Interviewer: The target is an ACT domain-containing protein from Clostridia, possibly just one domain of it.

Its sequence: MLVKQISVFLENKSGHLAEATKTLGDNQIDIRSLYIAETTDYGILRMIVDKPDEAQAALAENGFTVSETDVIAIAVPDQPGTLDGALEVLSNGNISIEYLYAYVGRHSSDAIVIIRVETPQQALEKLEQSGIRVLSAKEVYGI

The starting nanobody: EVQLVESGGGLVQAGGSLRLSCVASGISISNDILAWYRQPPGNERDWVATIVDGIEKYADSVKGRFTVSRDNAKNTLYLQMNSLEPEDTATYYCWDQLRNIWGQGTLVTVSS

Structure prediction before any mutation:
């Protein structure tokens, strides 16, 4: 049910991102989506990849500080208003969304929305009870 | 109302330990990028430590001596400071990057 996001600490934003993506490419790991949270002193690269355990190992071996974070993946039709419905379900359940990002899968017209929440089990229950399609890890890594 | 409030500062002898707390109210700080900064007297504010996504990173000057942690149930960020040196004397601030909110600071004085 939960999906593994790879988080990477970036010290020197210029060049460090390129090294991280090169490390993944050299290990034949495909990036499905990425998002960077930046400050003036460092950045945090957040990614969905097809082989998260291998990505973590490869990045750590190449000197990056890296972790895995549990996130929720949902599929919404790529049409106006559908994301709003999912967000409303979480809001009505008093579930705070810490961040989200989205991408379109290779073989689907649905948008895939990655959501980080404080209480993932409560969020899963609310989303499923409301008929929101929650993606398995296997589906996310293979899309 | 959104606030960050630091506490735990004080006077300590070199080699001693202190634990700083930063209590957040009005927001949940789970999974936020949270950091400790410090401002030595008469100097600019320096980065000390960051916690985000299960990552802990430290400035070289404090690595191995300081530990950052978070207690989500108490909505609190901590900084455990061990083996304190006079150079650690500063006002310590917590920071939530997402909202660009700083606490008021807590003074740490390390005497020789």
């Amino acid at each position: 049910m939960l999906v593994k996001q790879i988080s990477v600490f970036l010290e020197n934003k210029s060049g460090h991102l390129a090294e991280a993506t090169k490390t993944l490419g050299d290990n034949q790991i495909d990036i499905r989506s990425l998002y960077i949270a930046e400050t003036t002193d460092y950045g945090i690269l957040r990614m969905i990849v097809d082989k998260p355990d291998e990505a973590q190992a490869a990045l750590a071996e190449n000197g990056f500080t890296v972790s895995e974070t549990d996130v929720i993946a949902i599929a919404v039709p790529d049409q106006p208003g559908t994301l709003d419905g999912a967000l409303e379900v979480l809001s009505n359940g008093n579930i705070s969304i810490e961040y989200l990002y989205a991408y379109v899968g290779r073989h689907s017209s649905d948008a895939i929305v990655i959501i980080r929440v404080e209480t993932p089990q409560q969020a899963l229950e609310k989303l499923e009870q409301s008929g929101i399609r929650v993606l398995s890890a296997k589906e996310v890594y293979g899309i | 109302e959104v606030q960050l409030v630091e506490s735990g500062g004080g006077l300590v002898q070199a080699g001693g330990s202190l634990r700083l707390s930063c209590v957040a109210s009005g927001i949940s700080i789970s999974n936020d990028i949270l950091a400790w900064y410090r401002q030595p007297p008469g100097n600019e504010r320096d980065w000390v430590a960051t916690i985000v996504d299960g990552i802990e990173k430290y400035a070289d000057s404090v690595k191995g001596r300081f530990t950052v942690s978070r207690d989500n149930a108490k909505n609190t960020l901590y900084l455990q400071m061990n083996s304190l040196e006079p150079e650690d004397t500063a006002t310590y601030y917590c920071w939530d990057q997402l909202r660009n909110i700083w606490g008021q600071g807590t003074l740490v004085t390390v005497s020789s």

What is the site like?

Designer: It spans strands and loops, mixing the target's hydrophobic F9, Y42 and I44 with its charged R46, E98 and E118. Numbering is sequential along each chain, without an antibody scheme. Structures and binding effects alike are computed estimates, untested by experiment.

Interviewer: Should the swaps I33K and I55T go into affinity maturation?

Designer: No; they are predicted to undermine binding severely. Binder I33 rests against target Y42 and I44, and binder I55 against target F9. The variant has no reliable pose, perhaps because both hydrophobic contacts suffer.

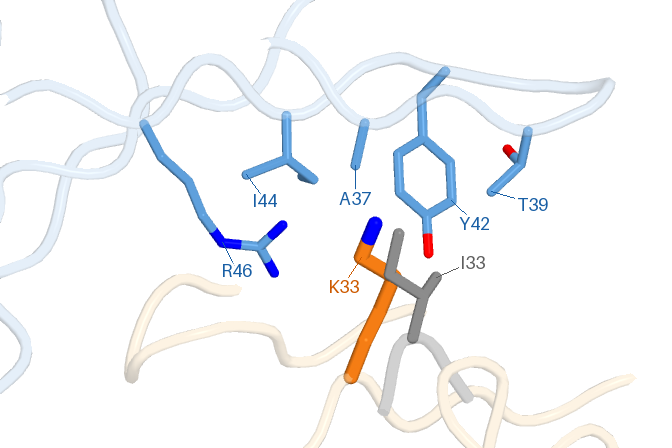
I33K near target Y42, I44 and R46, with the old side chain gray, the new orange and target residues blue. Only one of the repeated predictions is pictured each time, with dashes for its possible hydrogen bonds; only those that persist from model to model count as bonds in the text.

Interviewer: Is binding preserved, improved or reduced following S30T?

Designer: Preserved, by prediction. Threonine trades a hydrogen bond to target E118 for packing against it. The starting design remains the running best.

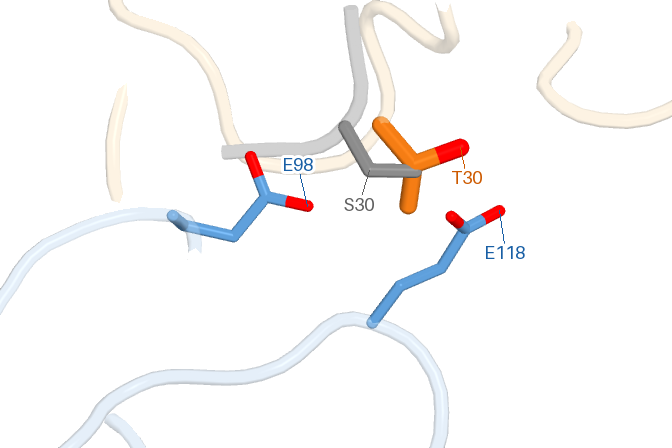
S30T beside target E98 and E118.

Interviewer: Are N31P, I33V and G54R likely to be harmful?

Designer: No, they are predicted to be beneficial, and become the running best. Binder position 31 loses its hydrogen bond to target R116, and all three new residues only graze the target. Binder D53 gains a hydrogen bond to target T69 but loses its salt bridge with target R46. The contacts don't clearly explain the gain.

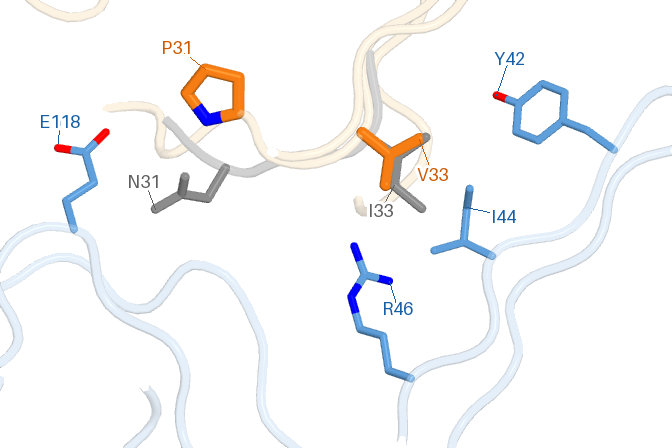
N31P and I33V near target Y42, I44 and E118, with the old binder laid onto the new pose.

Interviewer: Should I29G, V52A and R99H go in?

Designer: No; they seem to undermine predicted binding. Alanine still meets target I44, while binder positions 29 and 99 make little contact before or after. The cause is unclear.

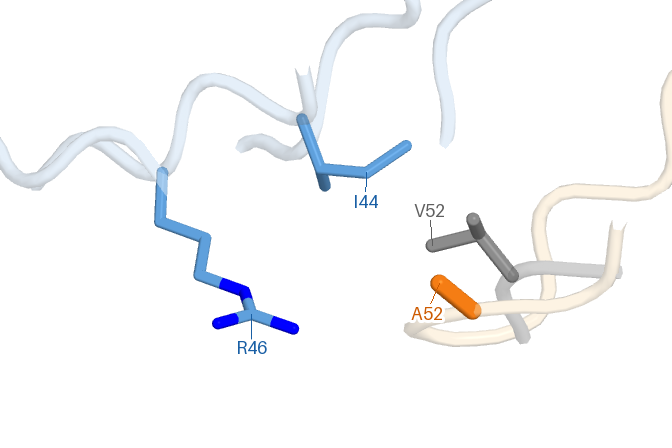
V52A beside target I44 and R46.

Interviewer: How does binding fare following D32Y, I55T and W95F?

Designer: It is greatly reduced in the prediction, with no dependable pose. Binder D32 loses the charge that pairs with target R46, position 55 turns polar beside target F9, and position 95 shrinks beside target T39. Any could contribute.

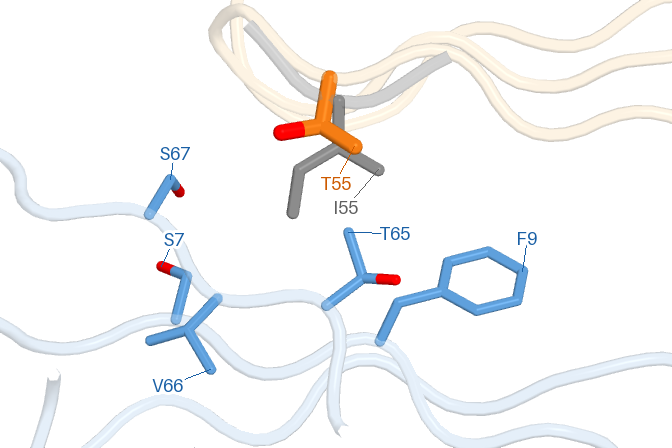
I55T laid onto the earlier pose, near target F9, T65 and V66.

Interviewer: Is K57E likely to be harmful?

Designer: No, it is predicted to be neutral, and is not kept. Either side chain lies against target F9 and hydrogen-bonds to target T65, which may matter more than charge.

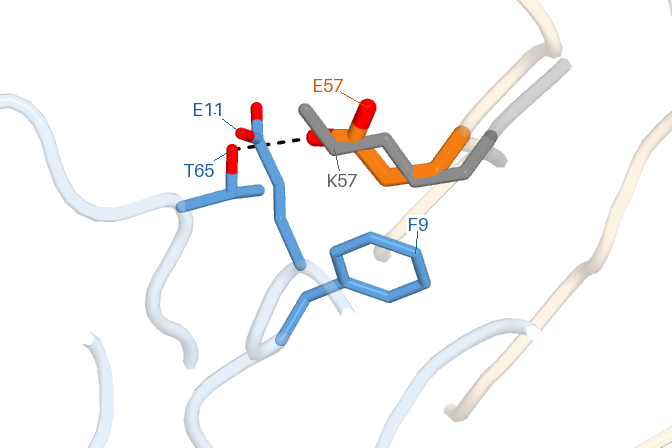
K57E among target F9, E11 and T65.

Interviewer: Should S30R and Q97E go forward?

Designer: No; modelled binding falls sharply, and no pose is trustworthy. Binder S30 sits against target E98 and E118, while binder Q97 hydrogen-bonds to target Y42. Arginine may be too bulky despite its acidic neighbours, or glutamate's charge costly to bury.

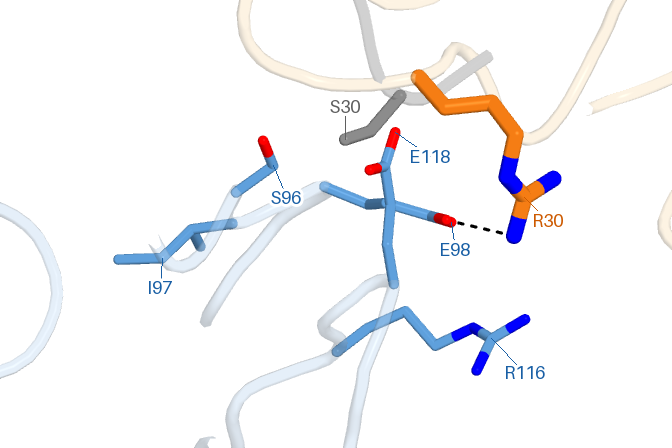
S30R near target E98, R116 and E118.

Interviewer: Is binding preserved, improved or reduced following I29G and W95V?

Designer: Improved, by prediction, so this round gives a new running best. Valine gives up tryptophan's contact with target T39, and glycine only brushes the target. Meanwhile, binder S30 gains a hydrogen bond to target E118, and binder V33 settles against target Y42. Smaller residues may let the loops reseat, though neither swap earns the credit alone.

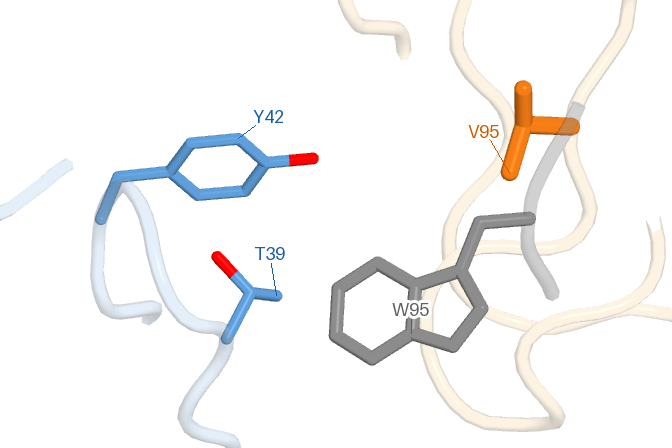
W95V near target T39 and Y42.

Interviewer: Are G29I and K57E likely to hurt?

Designer: No, they are expected to be neutral, and neither is kept. Restored isoleucine merely skims the target, and glutamate retains the hydrogen bond to target T65. This hints that W95V mattered more in the previous round.

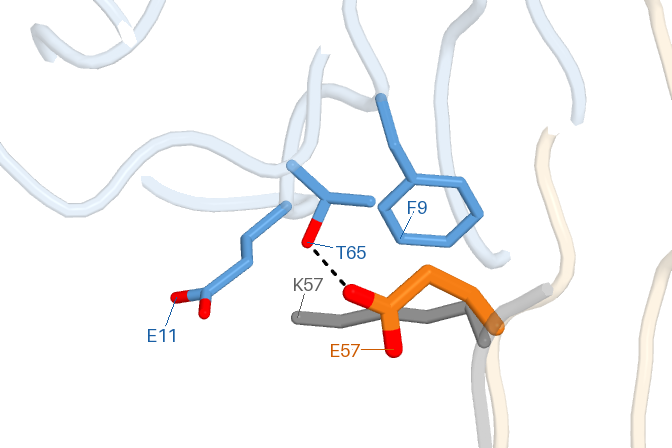
K57E beside target F9, E11 and T65.

Interviewer: Should K57E alone go into this running best?

Designer: Optional; predicted binding seems unaffected, so lysine stays. The swap removes a salt bridge with target E11 but retains contact with target F9 and T65, suggesting that bridge is dispensable.

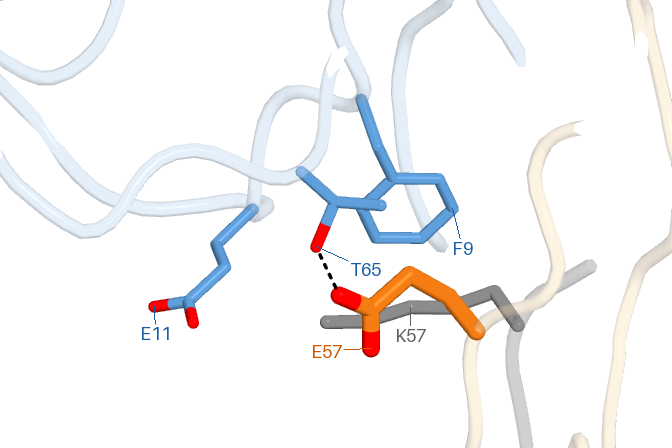
K57E with target F9, E11 and T65.

Interviewer: What happens to binding following D32R?

Designer: It is reduced in the model. Aspartate pairs with target R46 and rests against target Y99; arginine gives up both and leans on target E98. This lone swap suggests that complementing target R46 matters.

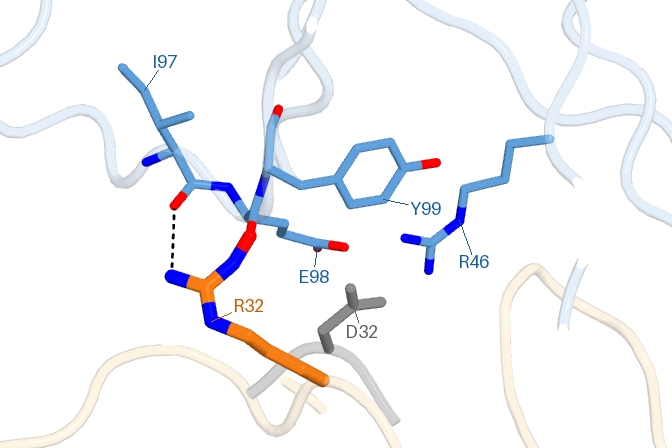
D32R near target R46, E98 and Y99.

Interviewer: Are D32P and A35V likely to be harmful?

Designer: Yes, very harmful by prediction, leaving no credible pose. Proline cannot form a salt bridge with target R46 and may distort the loop. Binder A35 scarcely reaches target Y42, but a larger valine could also contribute.

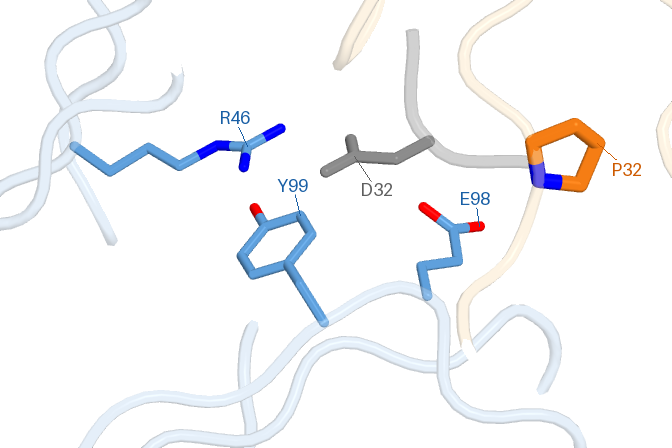
D32P laid onto the earlier pose, near target R46, E98 and Y99.

Interviewer: Should V52A go in by itself?

Designer: Yes; it seems to boost predicted binding, and joins the running best. Alanine keeps the contact with target I44, while binder D53 gains a hydrogen bond to target Q5 and packing against target T69. Less bulk may let CDR2 fit better. The earlier setback with V52A may reflect its companion swaps or the different background.

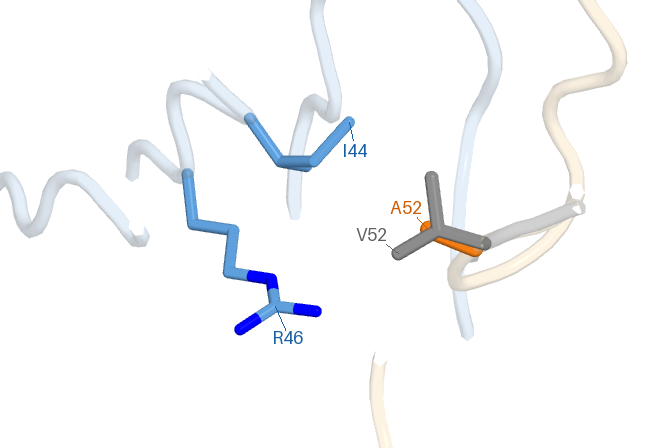
V52A near target I44 and R46.

Interviewer: Is binding preserved, improved or reduced following G29R, T50N and L98S?

Designer: Reduced, in a different predicted pose. Arginine gains a salt bridge with target E98 but approaches the like-charged target R116. Binder position 50 leaves target Y42 for target E11 and T65, and position 98 trades packing against target A37 for a backbone hydrogen bond with target R46. The new polar contacts apparently fail to compensate.

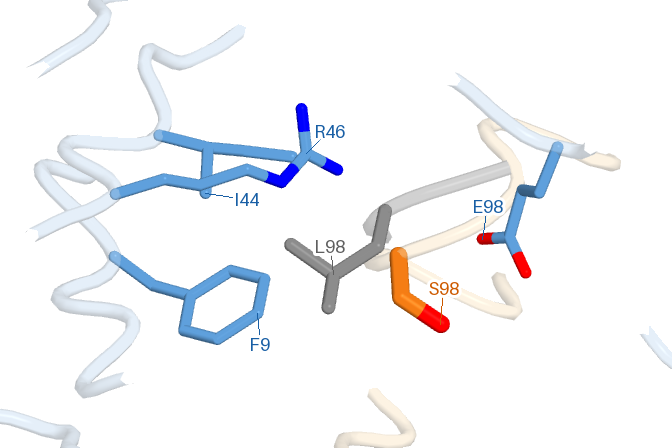
L98S near target F9, I44 and R46, with the old binder laid onto the new pose.

Interviewer: Are D32G and E56D likely to do harm?

Designer: Yes, the predicted harm is large, and the pose changes. Glycine loses the contacts with target R46 and Y99, while binder position 56 has little contact to lose. That points toward D32G without isolating it.

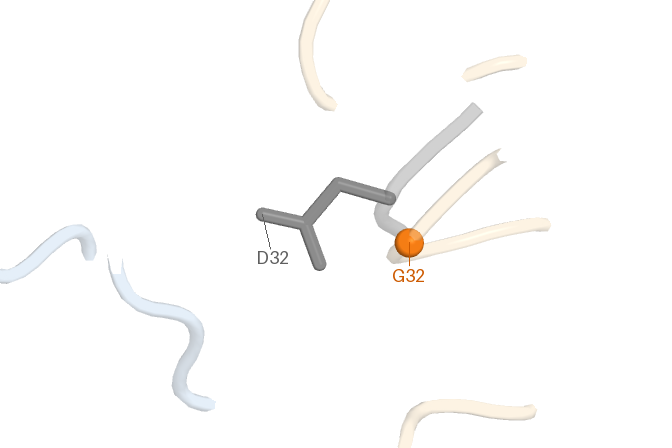
D32G, with the old binder laid onto the new pose and no target residue close enough to draw.

Interviewer: Which design is best overall?

Designer: The one carrying I29G, N31P, I33V, V52A, G54R and W95V. It is predicted to bind far better than the start, with a confidently modelled interface.

Its sequence: EVQLVESGGGLVQAGGSLRLSCVASGISGSPDVLAWYRQPPGNERDWVATIADRIEKYADSVKGRFTVSRDNAKNTLYLQMNSLEPEDTATYYCVDQLRNIWGQGTLVTVSS

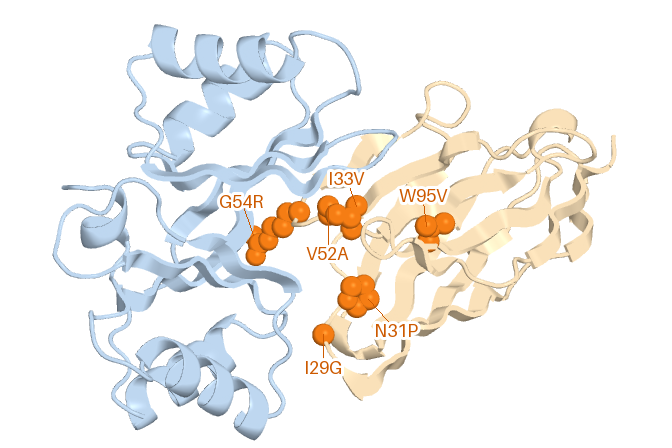
The final complex, with the target pale blue, the binder pale orange and changed side chains as orange spheres.

Interviewer: What does this target want from a binder?

Designer: The predictions favor aspartate at binder position 32, facing target R46 alongside binder D53 and its hydrogen bonds. They favor hydrophobic packing from binder W47 and I55 around target F9, and hydrogen bonds from binder T50 and Q97 to target Y42, though none of those four is tested alone. Small side chains suit binder position 52 and probably 95. Position 30 accepts serine or threonine, and 57 either charge.

They disfavor replacing binder D32. With less certainty, because the swaps come in groups, they also argue against lysine at 33, threonine at 55, and arginine at 30 combined with glutamate at 97.